# Antibody mutations against ribosomal protein bS20

The starting design is an antibody Fv that sits across the helices of small ribosomal subunit protein bS20 from Verrucomicrobiota. Its heavy chain meets the helical surface, while its light chain covers a short loop and the target's C-terminal end. All structures and binding effects here are computed, not measured.

Target: MANIRSSEKSIRKTKTRTLQNQVKKSRIRTLRKKVLAAVAQGDNALAQQCYNEFSSAADKAAKSSTIHKNTASRLKSRVASQLSKSTAAN

Starting design: VH: QVQLQQSGPRLVRPSQTLSLTCAISGDSGDSELELYSWIRQSPSRGLEWLGRTSYDDSWDNEYAVSVKSRITVNPDTSRNQFTLQLNSVTPEDTALYYCARFAMGYSGRPDHYWGQGTLVTVSS VL: QSALTQPASVSGSPGQSITISCTGTSSDVRGNRLVTWYQQHPDKAPKVLLYYNSKRPSGVSSRFSGSKSGNTASLTISGLQAEDQADYHCSSPGTNFGYVFGGGTKLTVL

A model of the two together, with the target as the first chain:
């Protein structure tokens, strides 16, 4: 009743999800760096814009189980702490 | 702490490439972000940011629009240095060139270290 | 126009307070872009005095203070001393991760 075609589809599906997870993690790291760079320069509008993108990327990764929801929450909280340093000075 | 030592030629002919090197030494401490920049200063233009490189899994560069077509900033991690290349120079590129390291640690205080400056003259 | 405008020179006597202005366009200084102030003595590289408009790095005297209102940031030096004679620059973020400097202000202590 099990067939080789079902096994091959399962293998391809797993491989595709691994590549998608790597892309999502790389995007999160890139957006985090952009937020920190904008904070270091003192550009609050750009920092907030980049944070919104970063937060969305972390949430999407948690929704697809690429990262745990608690990991996404910790990442967002740590980056938000850095953002608050420049926004508090405004 | 961090020290930046500049080197490179002080006279460059028009149309040639200006190349400067910035060597980094000392204890960098805790940093979440490090930006390695080139800034120049002239009487007519004052301080002018030229560009930077930074690292997070890959090297990213940002360049001033005024020089973007002619500038390259390259890291050399094996020598703990970064370089400026400015192509097709003219006498208007005559200036005092500085390298700088901007860093942000967990405390959020910026850390600014500047090289000693290199006066570069572009003339025949 | 992303240039920051500073007075070319200011002067004051020892013990007085002076203020140096840094005025940007709507895209440079207004609201969301924080100003950094630098002190530059002759033949020396610039040194940060204030960041995020008003925060002092370790080792910078409390005689240096800063504020921002609208498109104008201000550096105030109280209790002016002879060693304060230097050039002063402001900077802020420019567009697209760029960075801009003011034209500089020469402070003369009389």
């Amino acid at each position: 009743m099990a067939n080789i075609r079902s096994s091959e589809k399962s293998i391809r599906k797993t491989k595709t999800r691994t590549l998608q997870n790597q892309v999502k993690k790389s995007r999160i790291r890139t957006l985090r760096k952009k937020v920190l760079a904008a904070v270091a320069q003192g550009d609050n509008a750009l920092a907030q814009q980049c944070y919104n993108e970063f937060s969305s990327a972390a949430d999407k990764a948690a929704k697809s189980s690429t990262i745990h929801k608690n990991t996404a929450s910790r990442l967002k909280s740590r980056v938000a702490s850095q953002l608050s340093k420049s926004t508090a000075a405004n | 702490q961090v020290q930046l030592q500049q080197s490179g030629p002080r006279l460059v002919r028009p149309s040639q490439t200006l190349s400067l090197t910035c060597a980094i030494s000392g204890d960098s401490g805790d940093s979440e972000l490090e930006l390695y920049s080139w800034i120049r200063q002239s009487p007519s233009r004052g301080l002018e940011w030229l560009g930077r490189t930074s690292y997070d899994d890959s090297w990213d560069n940002e360049y001033a629009v005024s020089v973007k077509s002619r500038i390259t900033v390259n890291p050399d991690t094996s020598r703990n240095q970064f370089t400026l290349q400015l192509n097709s120079v003219t006498p208007e590129d005559t200036a005092l060139y500085y390298c700088a390291r901007f860093a942000m640690g967990y405390s959020g205080r910026p850390d600014h270290y500047w090289g000693q400056g290199t006066l570069v003259t572009v003339s025949s | 126009q992303s240039a920051l405008t500073q007075p070319a020179s200011v002067s004051g006597s020892p013990g007085q307070s002076i203020t140096i202005s840094c005025t940007g366009t709507s895209s440079d200084v207004r609201g969301n872009r924080l100003v950094t102030w630098y002190q530059q003595h002759p033949d020396k590289a610039p040194k940060v005095l204030l960041y995020y408009n008003s925060k002092r790095p370790s080792g910078v005297s409390s005689r240096f203070s800063g504020s921002k209102s609208g498109n104008t940031a201000s550096l105030t030096i109280s209790g002016l001393q002879a060693e304060d004679q230097a050039d002063y620059h402001c900077s802020s973020p420019g567009t697209n991760f760029g960075y801009v400097f003011g034209g500089g202000t020469k402070l003369t202590v009389l």

Antibody residues carry H: or L: for the heavy or light chain and are numbered sequentially along each. Unprefixed residues belong to the target.

At the start, H:Leu33 and H:Met104 cover a nonpolar patch formed by Leu36, Ala37, Val39 and Ala40. Acidic heavy-chain residues pair with Arg29, Arg32 and Lys33, and CDR-L1 makes backbone hydrogen bonds to Gly42 and Asn44.

## H:M104E

Problem: What does glutamate do in place of H:Met104 in CDR-H3?

Solution: H:M104E ranks worse, so the starting design remains the running best. Methionine lies against Leu36, Val39 and Ala40, where a charge is probably costly to bury. The mutant cannot be placed reliably, so its contacts are unknown.

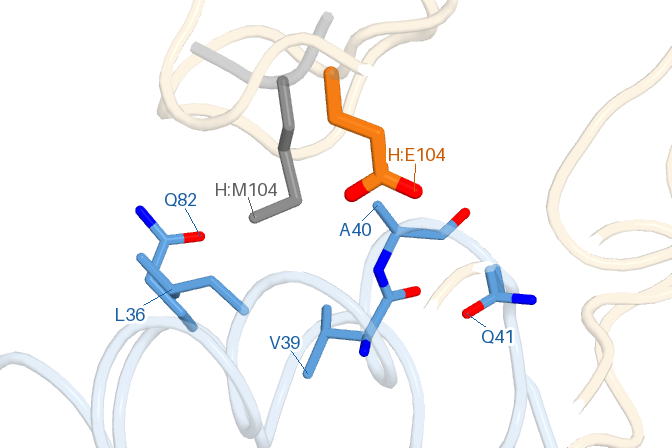
H:M104E overlaid on the earlier pose, with the old side chain gray, the new one orange, and target residues Leu36, Val39, Ala40, Gln41 and Gln82 blue. These views use one predicted model apiece and draw its polar contacts as dashes; the text counts only contacts that most of the models share.

## L:G94H

Problem: How does histidine fare in place of L:Gly94 in CDR-L3?

Solution: L:G94H ranks better and becomes the running best. Glycine only grazes Asp43, and histidine finds no lasting partner, so the benefit may be indirect. Elsewhere, H:Leu35 gains packing on Gln41 and H:Asp56 a salt bridge to Lys33, although H:Arg52 and L:Phe97 lose hydrogen bonds to Gln41.

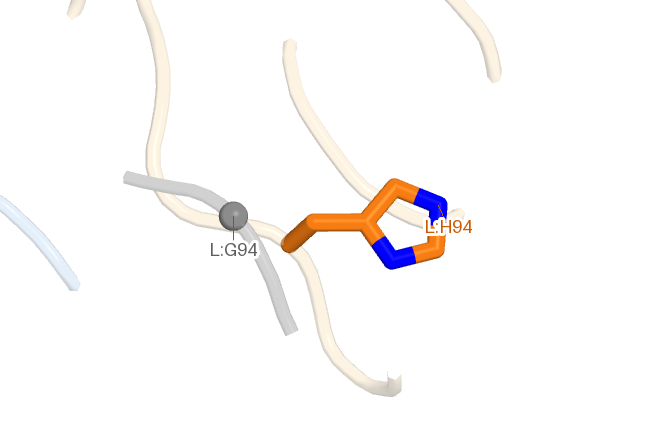
L:G94H, with no target residue near enough to draw.

## H:M104L

Problem: What happens when H:Met104 becomes leucine?

Solution: H:M104L is predicted to be advantageous and is carried forward. Leucine keeps Leu36 and Val39 and trades Ala40 for Gln82, which also gains a hydrogen bond with the H:Gly105 backbone. A branched, less flexible hydrocarbon plausibly fits this patch better than methionine, without the burden of glutamate's charge.

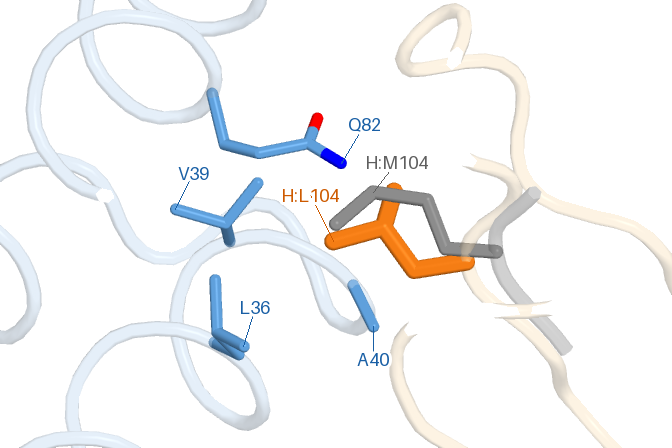
H:M104L beside Leu36, Val39, Ala40 and Gln82, with the old binder overlaid on the new pose.

## H:G108H

Problem: How does histidine fare in place of H:Gly108 in CDR-H3?

Solution: H:G108H ranks far worse and is dropped. Glycine skims Gln82 and Lys85, whereas histidine holds no stable contact. The pose shifts, and despite some new packing elsewhere, H:Glu32 loses its hold on Arg32, Leu36 and Gln82. The loop may need glycine's small size or backbone freedom.

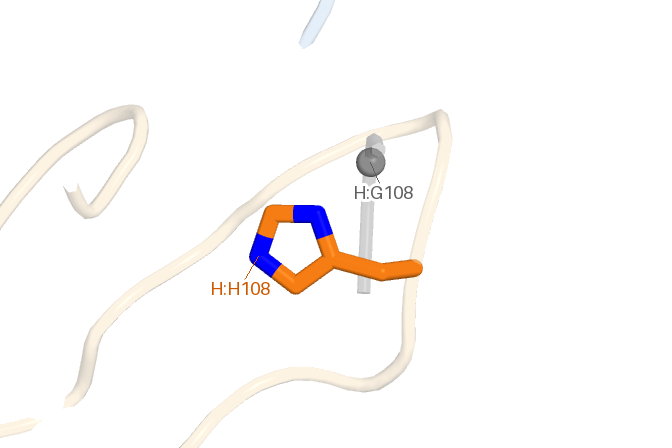
H:G108H, with the old binder overlaid on the new pose and no target residue in range.

## H:F102I

Problem: What follows when H:Phe102 in CDR-H3 becomes isoleucine?

Solution: H:F102I ranks better and joins the running best. Phenylalanine has no persistent target contact, but isoleucine rests on Ala40. The smaller branched side chain may settle more easily against alanine's methyl group.

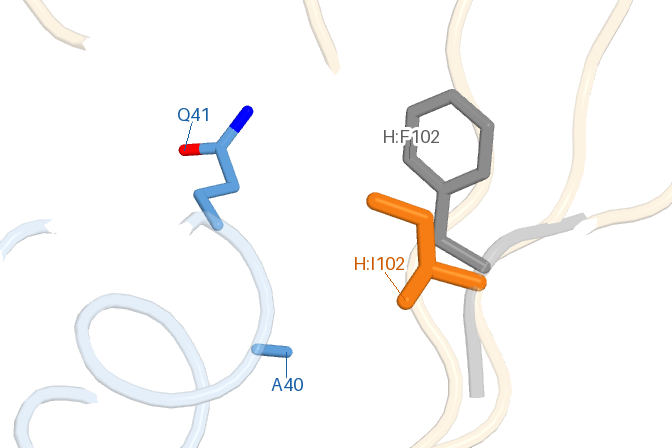
H:F102I beside Ala40 and Gln41.

## H:L33V

Problem: What does shortening H:Leu33 in CDR-H1 to valine do?

Solution: H:L33V is predicted to be tolerated, ranking about the same, and is not kept. Valine retains Leu36 and Ala37 but no longer reaches Lys33, suggesting that the nonpolar partners matter more.

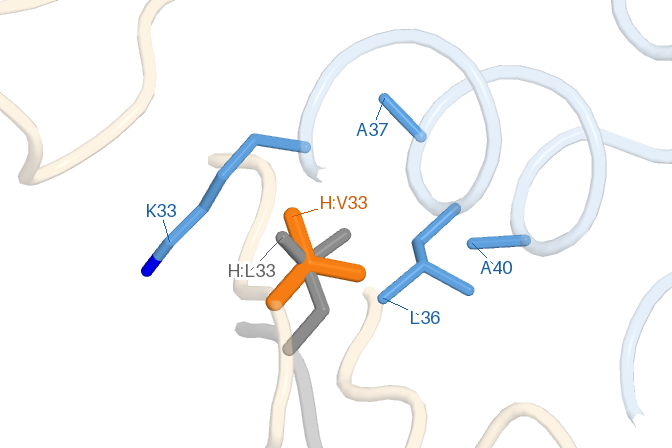
H:L33V beside Lys33, Leu36, Ala37 and Ala40.

## L:Y99N

Problem: How does asparagine compare with L:Tyr99 in CDR-L3?

Solution: L:Y99N ranks about level, so tyrosine stays. The ring only brushes Gln41 in the running best, so little seems to be lost when asparagine fails to hold a contact.

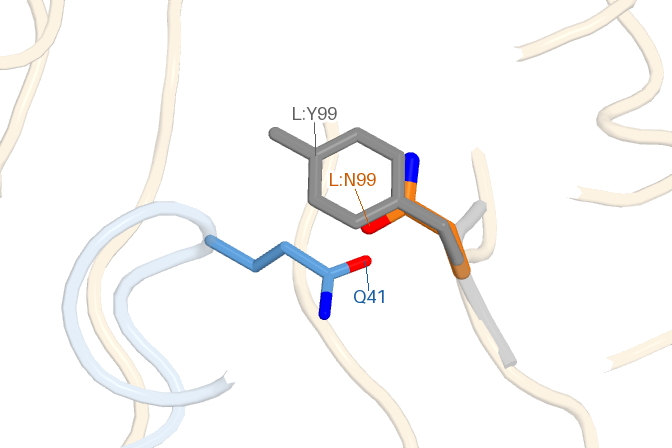
L:Y99N near Gln41.

## L:Y52I

Problem: What happens when L:Tyr52 in CDR-L2 becomes isoleucine?

Solution: L:Y52I is predicted to be damaging and is set aside. Isoleucine still meets Ser86 and Ala89 but lacks the hydroxyl that bonds to the Val39 backbone. That loss is a likely cause, along with lost CDR-L1 contacts to Ala89 and Asn90.

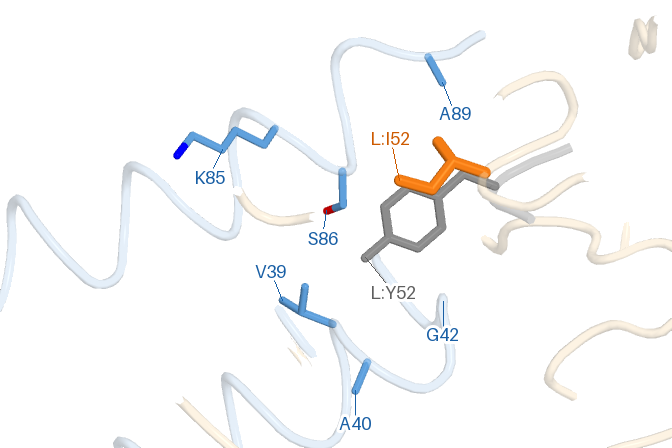
L:Y52I with nearby target residues including Val39, Ser86 and Ala89.

## L:Y99Q

Problem: What does glutamine do in place of L:Tyr99?

Solution: L:Y99Q makes no clear difference to the ranking and is not adopted. Glutamine is longer than asparagine but, like tyrosine, only grazes Gln41.

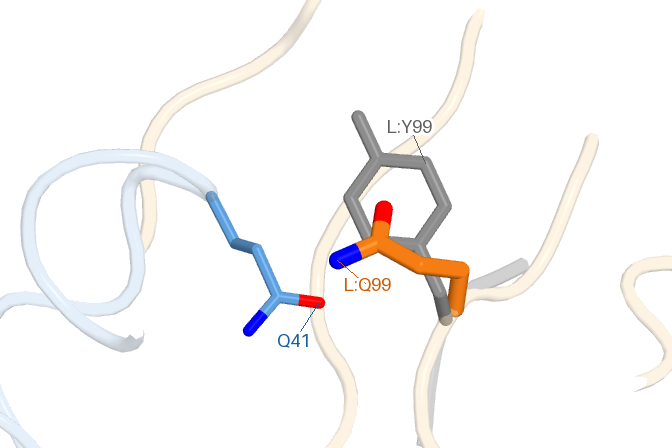
L:Y99Q near Gln41.

## H:P110L

Problem: How does leucine compare with H:Pro110 in CDR-H3?

Solution: H:P110L is predicted to be advantageous and enters the running best. Proline scarcely reaches Ala40, while leucine packs against it, taking over that contact from H:Ile102. Leucine may cover the alanine better, though releasing proline's backbone constraint could also contribute.

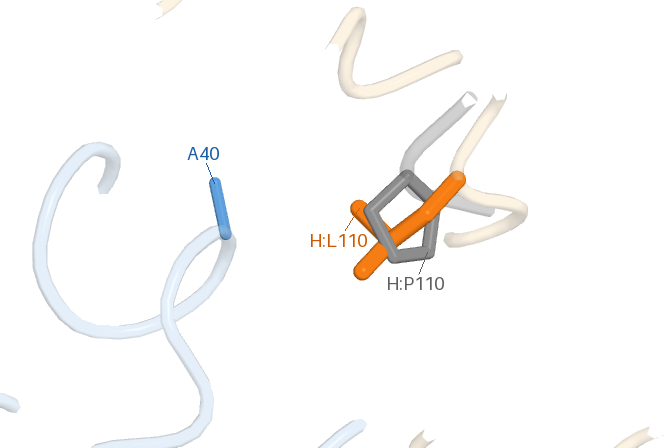
H:P110L beside Ala40.

## L:L34Y

Problem: What follows when L:Leu34 in CDR-L1 becomes tyrosine?

Solution: L:L34Y ranks about the same, and leucine stays. Tyrosine keeps the backbone bond to Gly42 and adds a hydrogen bond to Asn44, but gives up packing on Ser86 and Ala89. Gains and losses appear to cancel.

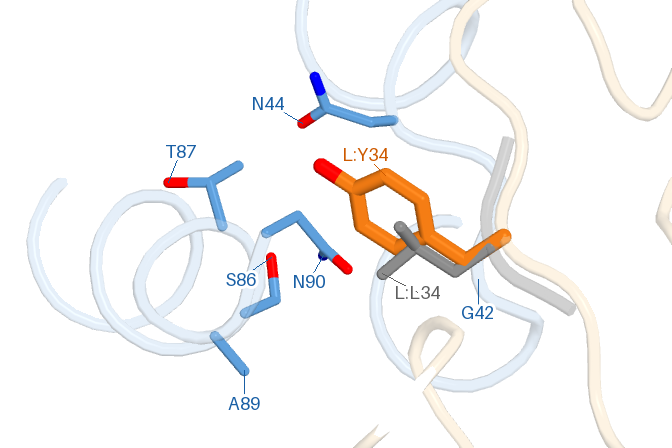
L:L34Y with nearby target residues including Gly42, Asn44, Ser86 and Ala89.

## L:Y99Q, revisited

Problem: How does glutamine at L:Tyr99 fare with H:Leu110 present?

Solution: L:Y99Q is again predicted to be tolerated, without gain, and is left out. Tyrosine now packs against Gln41 and glutamine only brushes it, so this packing seems to contribute little.

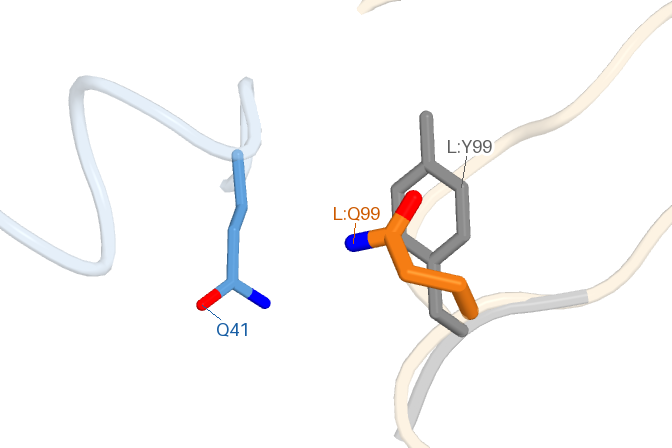
L:Y99Q beside Gln41.

## H:S58D

Problem: What does aspartate do in place of H:Ser58 in CDR-H2?

Solution: H:S58D ranks level with the running best, which stands. Serine bonds to Lys33 through both backbone and side chain, while aspartate forms no lasting contact despite its complementary charge. The contacts do not explain why this loss is tolerated.

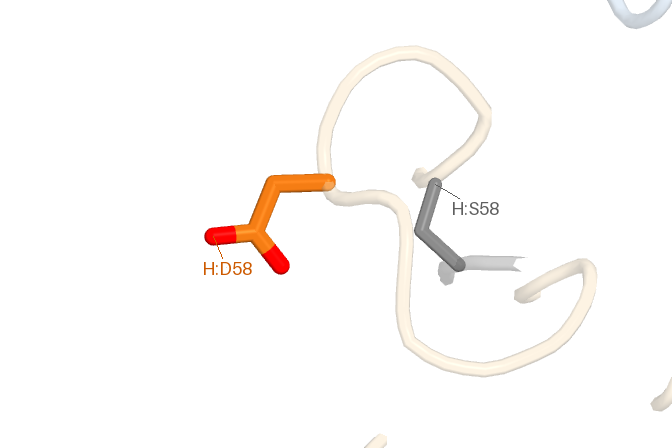
H:S58D, with the old binder overlaid on the new pose and no target residue in range.

## L:L34N

Problem: How does asparagine compare with L:Leu34?

Solution: L:L34N is predicted to be neutral and is not kept. The Gly42 backbone bond persists, and the amide's hydrogen bonds to Asn44 and Ser86 may offset the loss of most of leucine's packing.

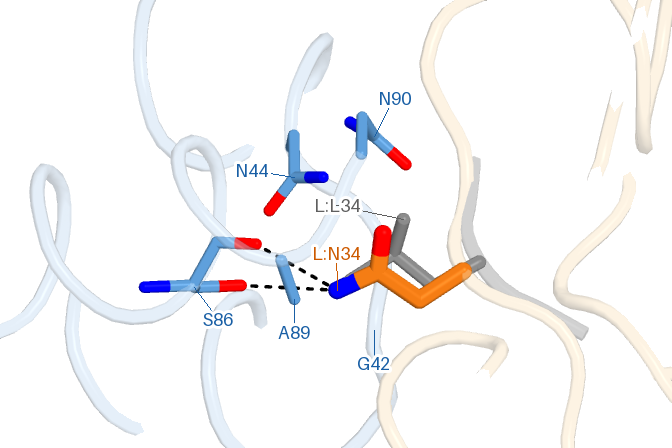
L:L34N among Gly42, Asn44, Ser86, Ala89 and Asn90.

## L:L34H

Problem: What happens when L:Leu34 becomes histidine?

Solution: With L:L34H the ranking hardly moves, so leucine remains. Histidine exchanges packing on Ser86 and Asn90 for hydrogen bonds to Ser86. Every residue tried here keeps the Gly42 backbone bond, which may explain the tolerance.

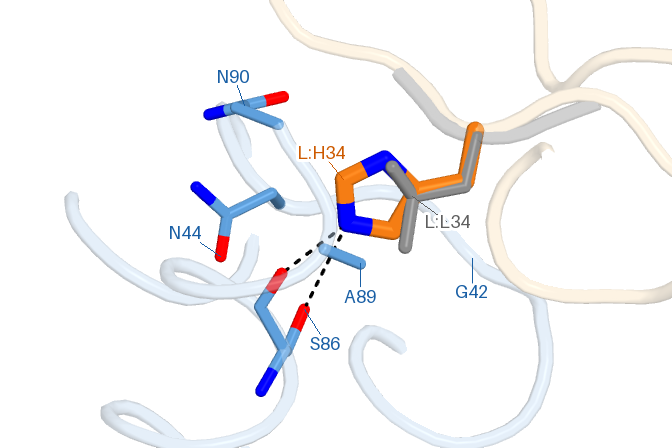
L:L34H among Gly42, Asn44, Ser86, Ala89 and Asn90.

## L:Y99H

Problem: How does histidine fare in place of L:Tyr99?

Solution: L:Y99H ranks about the same and is not carried forward. The smaller ring loosens tyrosine's packing on Gln41 to a light touch, again suggesting a dispensable contact.

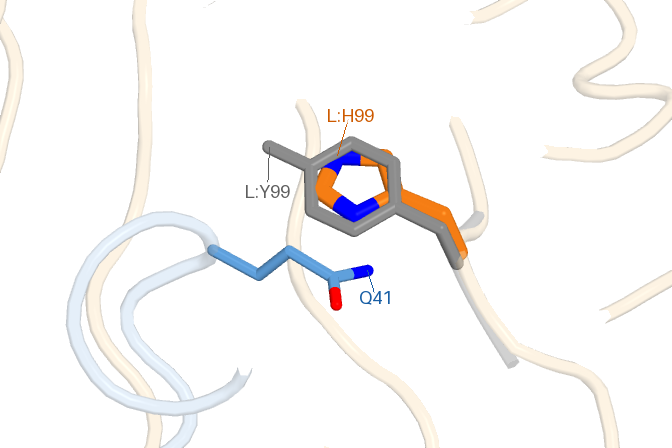
L:Y99H near Gln41.

## H:W59F

Problem: What follows when H:Trp59 in CDR-H2 becomes phenylalanine?

Solution: H:W59F is predicted to be tolerated but no better, leaving the running best unchanged. Tryptophan merely skims Lys33 and phenylalanine has no stable partner, so the position appears peripheral.

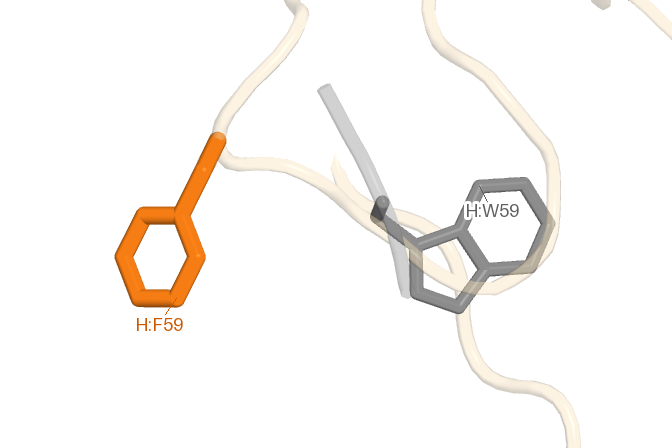
H:W59F, with the old binder overlaid on the new pose and no target residue in range.

## The overall best and what the target wants

The best design combines H:F102I/M104L/P110L with L:G94H. It ranks far better than the start, and its interface is predicted with confidence.

Final design: VH: QVQLQQSGPRLVRPSQTLSLTCAISGDSGDSELELYSWIRQSPSRGLEWLGRTSYDDSWDNEYAVSVKSRITVNPDTSRNQFTLQLNSVTPEDTALYYCARIALGYSGRLDHYWGQGTLVTVSS VL: QSALTQPASVSGSPGQSITISCTGTSSDVRGNRLVTWYQQHPDKAPKVLLYYNSKRPSGVSSRFSGSKSGNTASLTISGLQAEDQADYHCSSPHTNFGYVFGGGTKLTVL

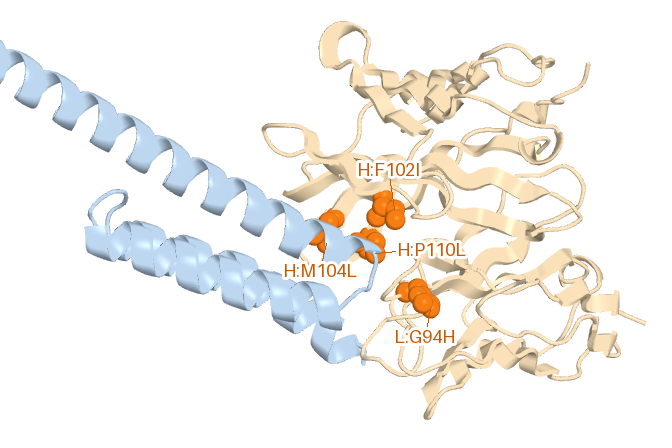
The final complex, with the target pale blue, the binder pale orange, and H:F102I/M104L/P110L and L:G94H as orange spheres.

The predictions favor branched nonpolar side chains over the patch of Leu36, Ala37, Val39 and Ala40. H:Leu104, H:Leu110, H:Leu35 and H:Leu33 cover it, with valine also acceptable at the last of these. H:Ile102 and L:His94 are favored too, although neither holds a steady target contact in the final model.

Around this patch, the model pairs H:Glu32, H:Asp56, H:Asp57 and H:Asp60 with the basic stretch of Arg29, Arg32, Lys33 and Lys34, and L:Arg33 with Asp43. No mutant tests these pairs directly. On the light chain, the predictions favor L:Tyr52, whose hydroxyl reaches the Val39 backbone. L:Leu34 accepts varied replacements while its backbone holds Gly42, and L:Tyr99, H:Ser58 and H:Trp59 tolerate the mutations tried.

The predictions argue against an acidic side chain in place of H:Leu104, a bulky one like histidine at H:Gly108, and a purely aliphatic one like isoleucine at L:Tyr52.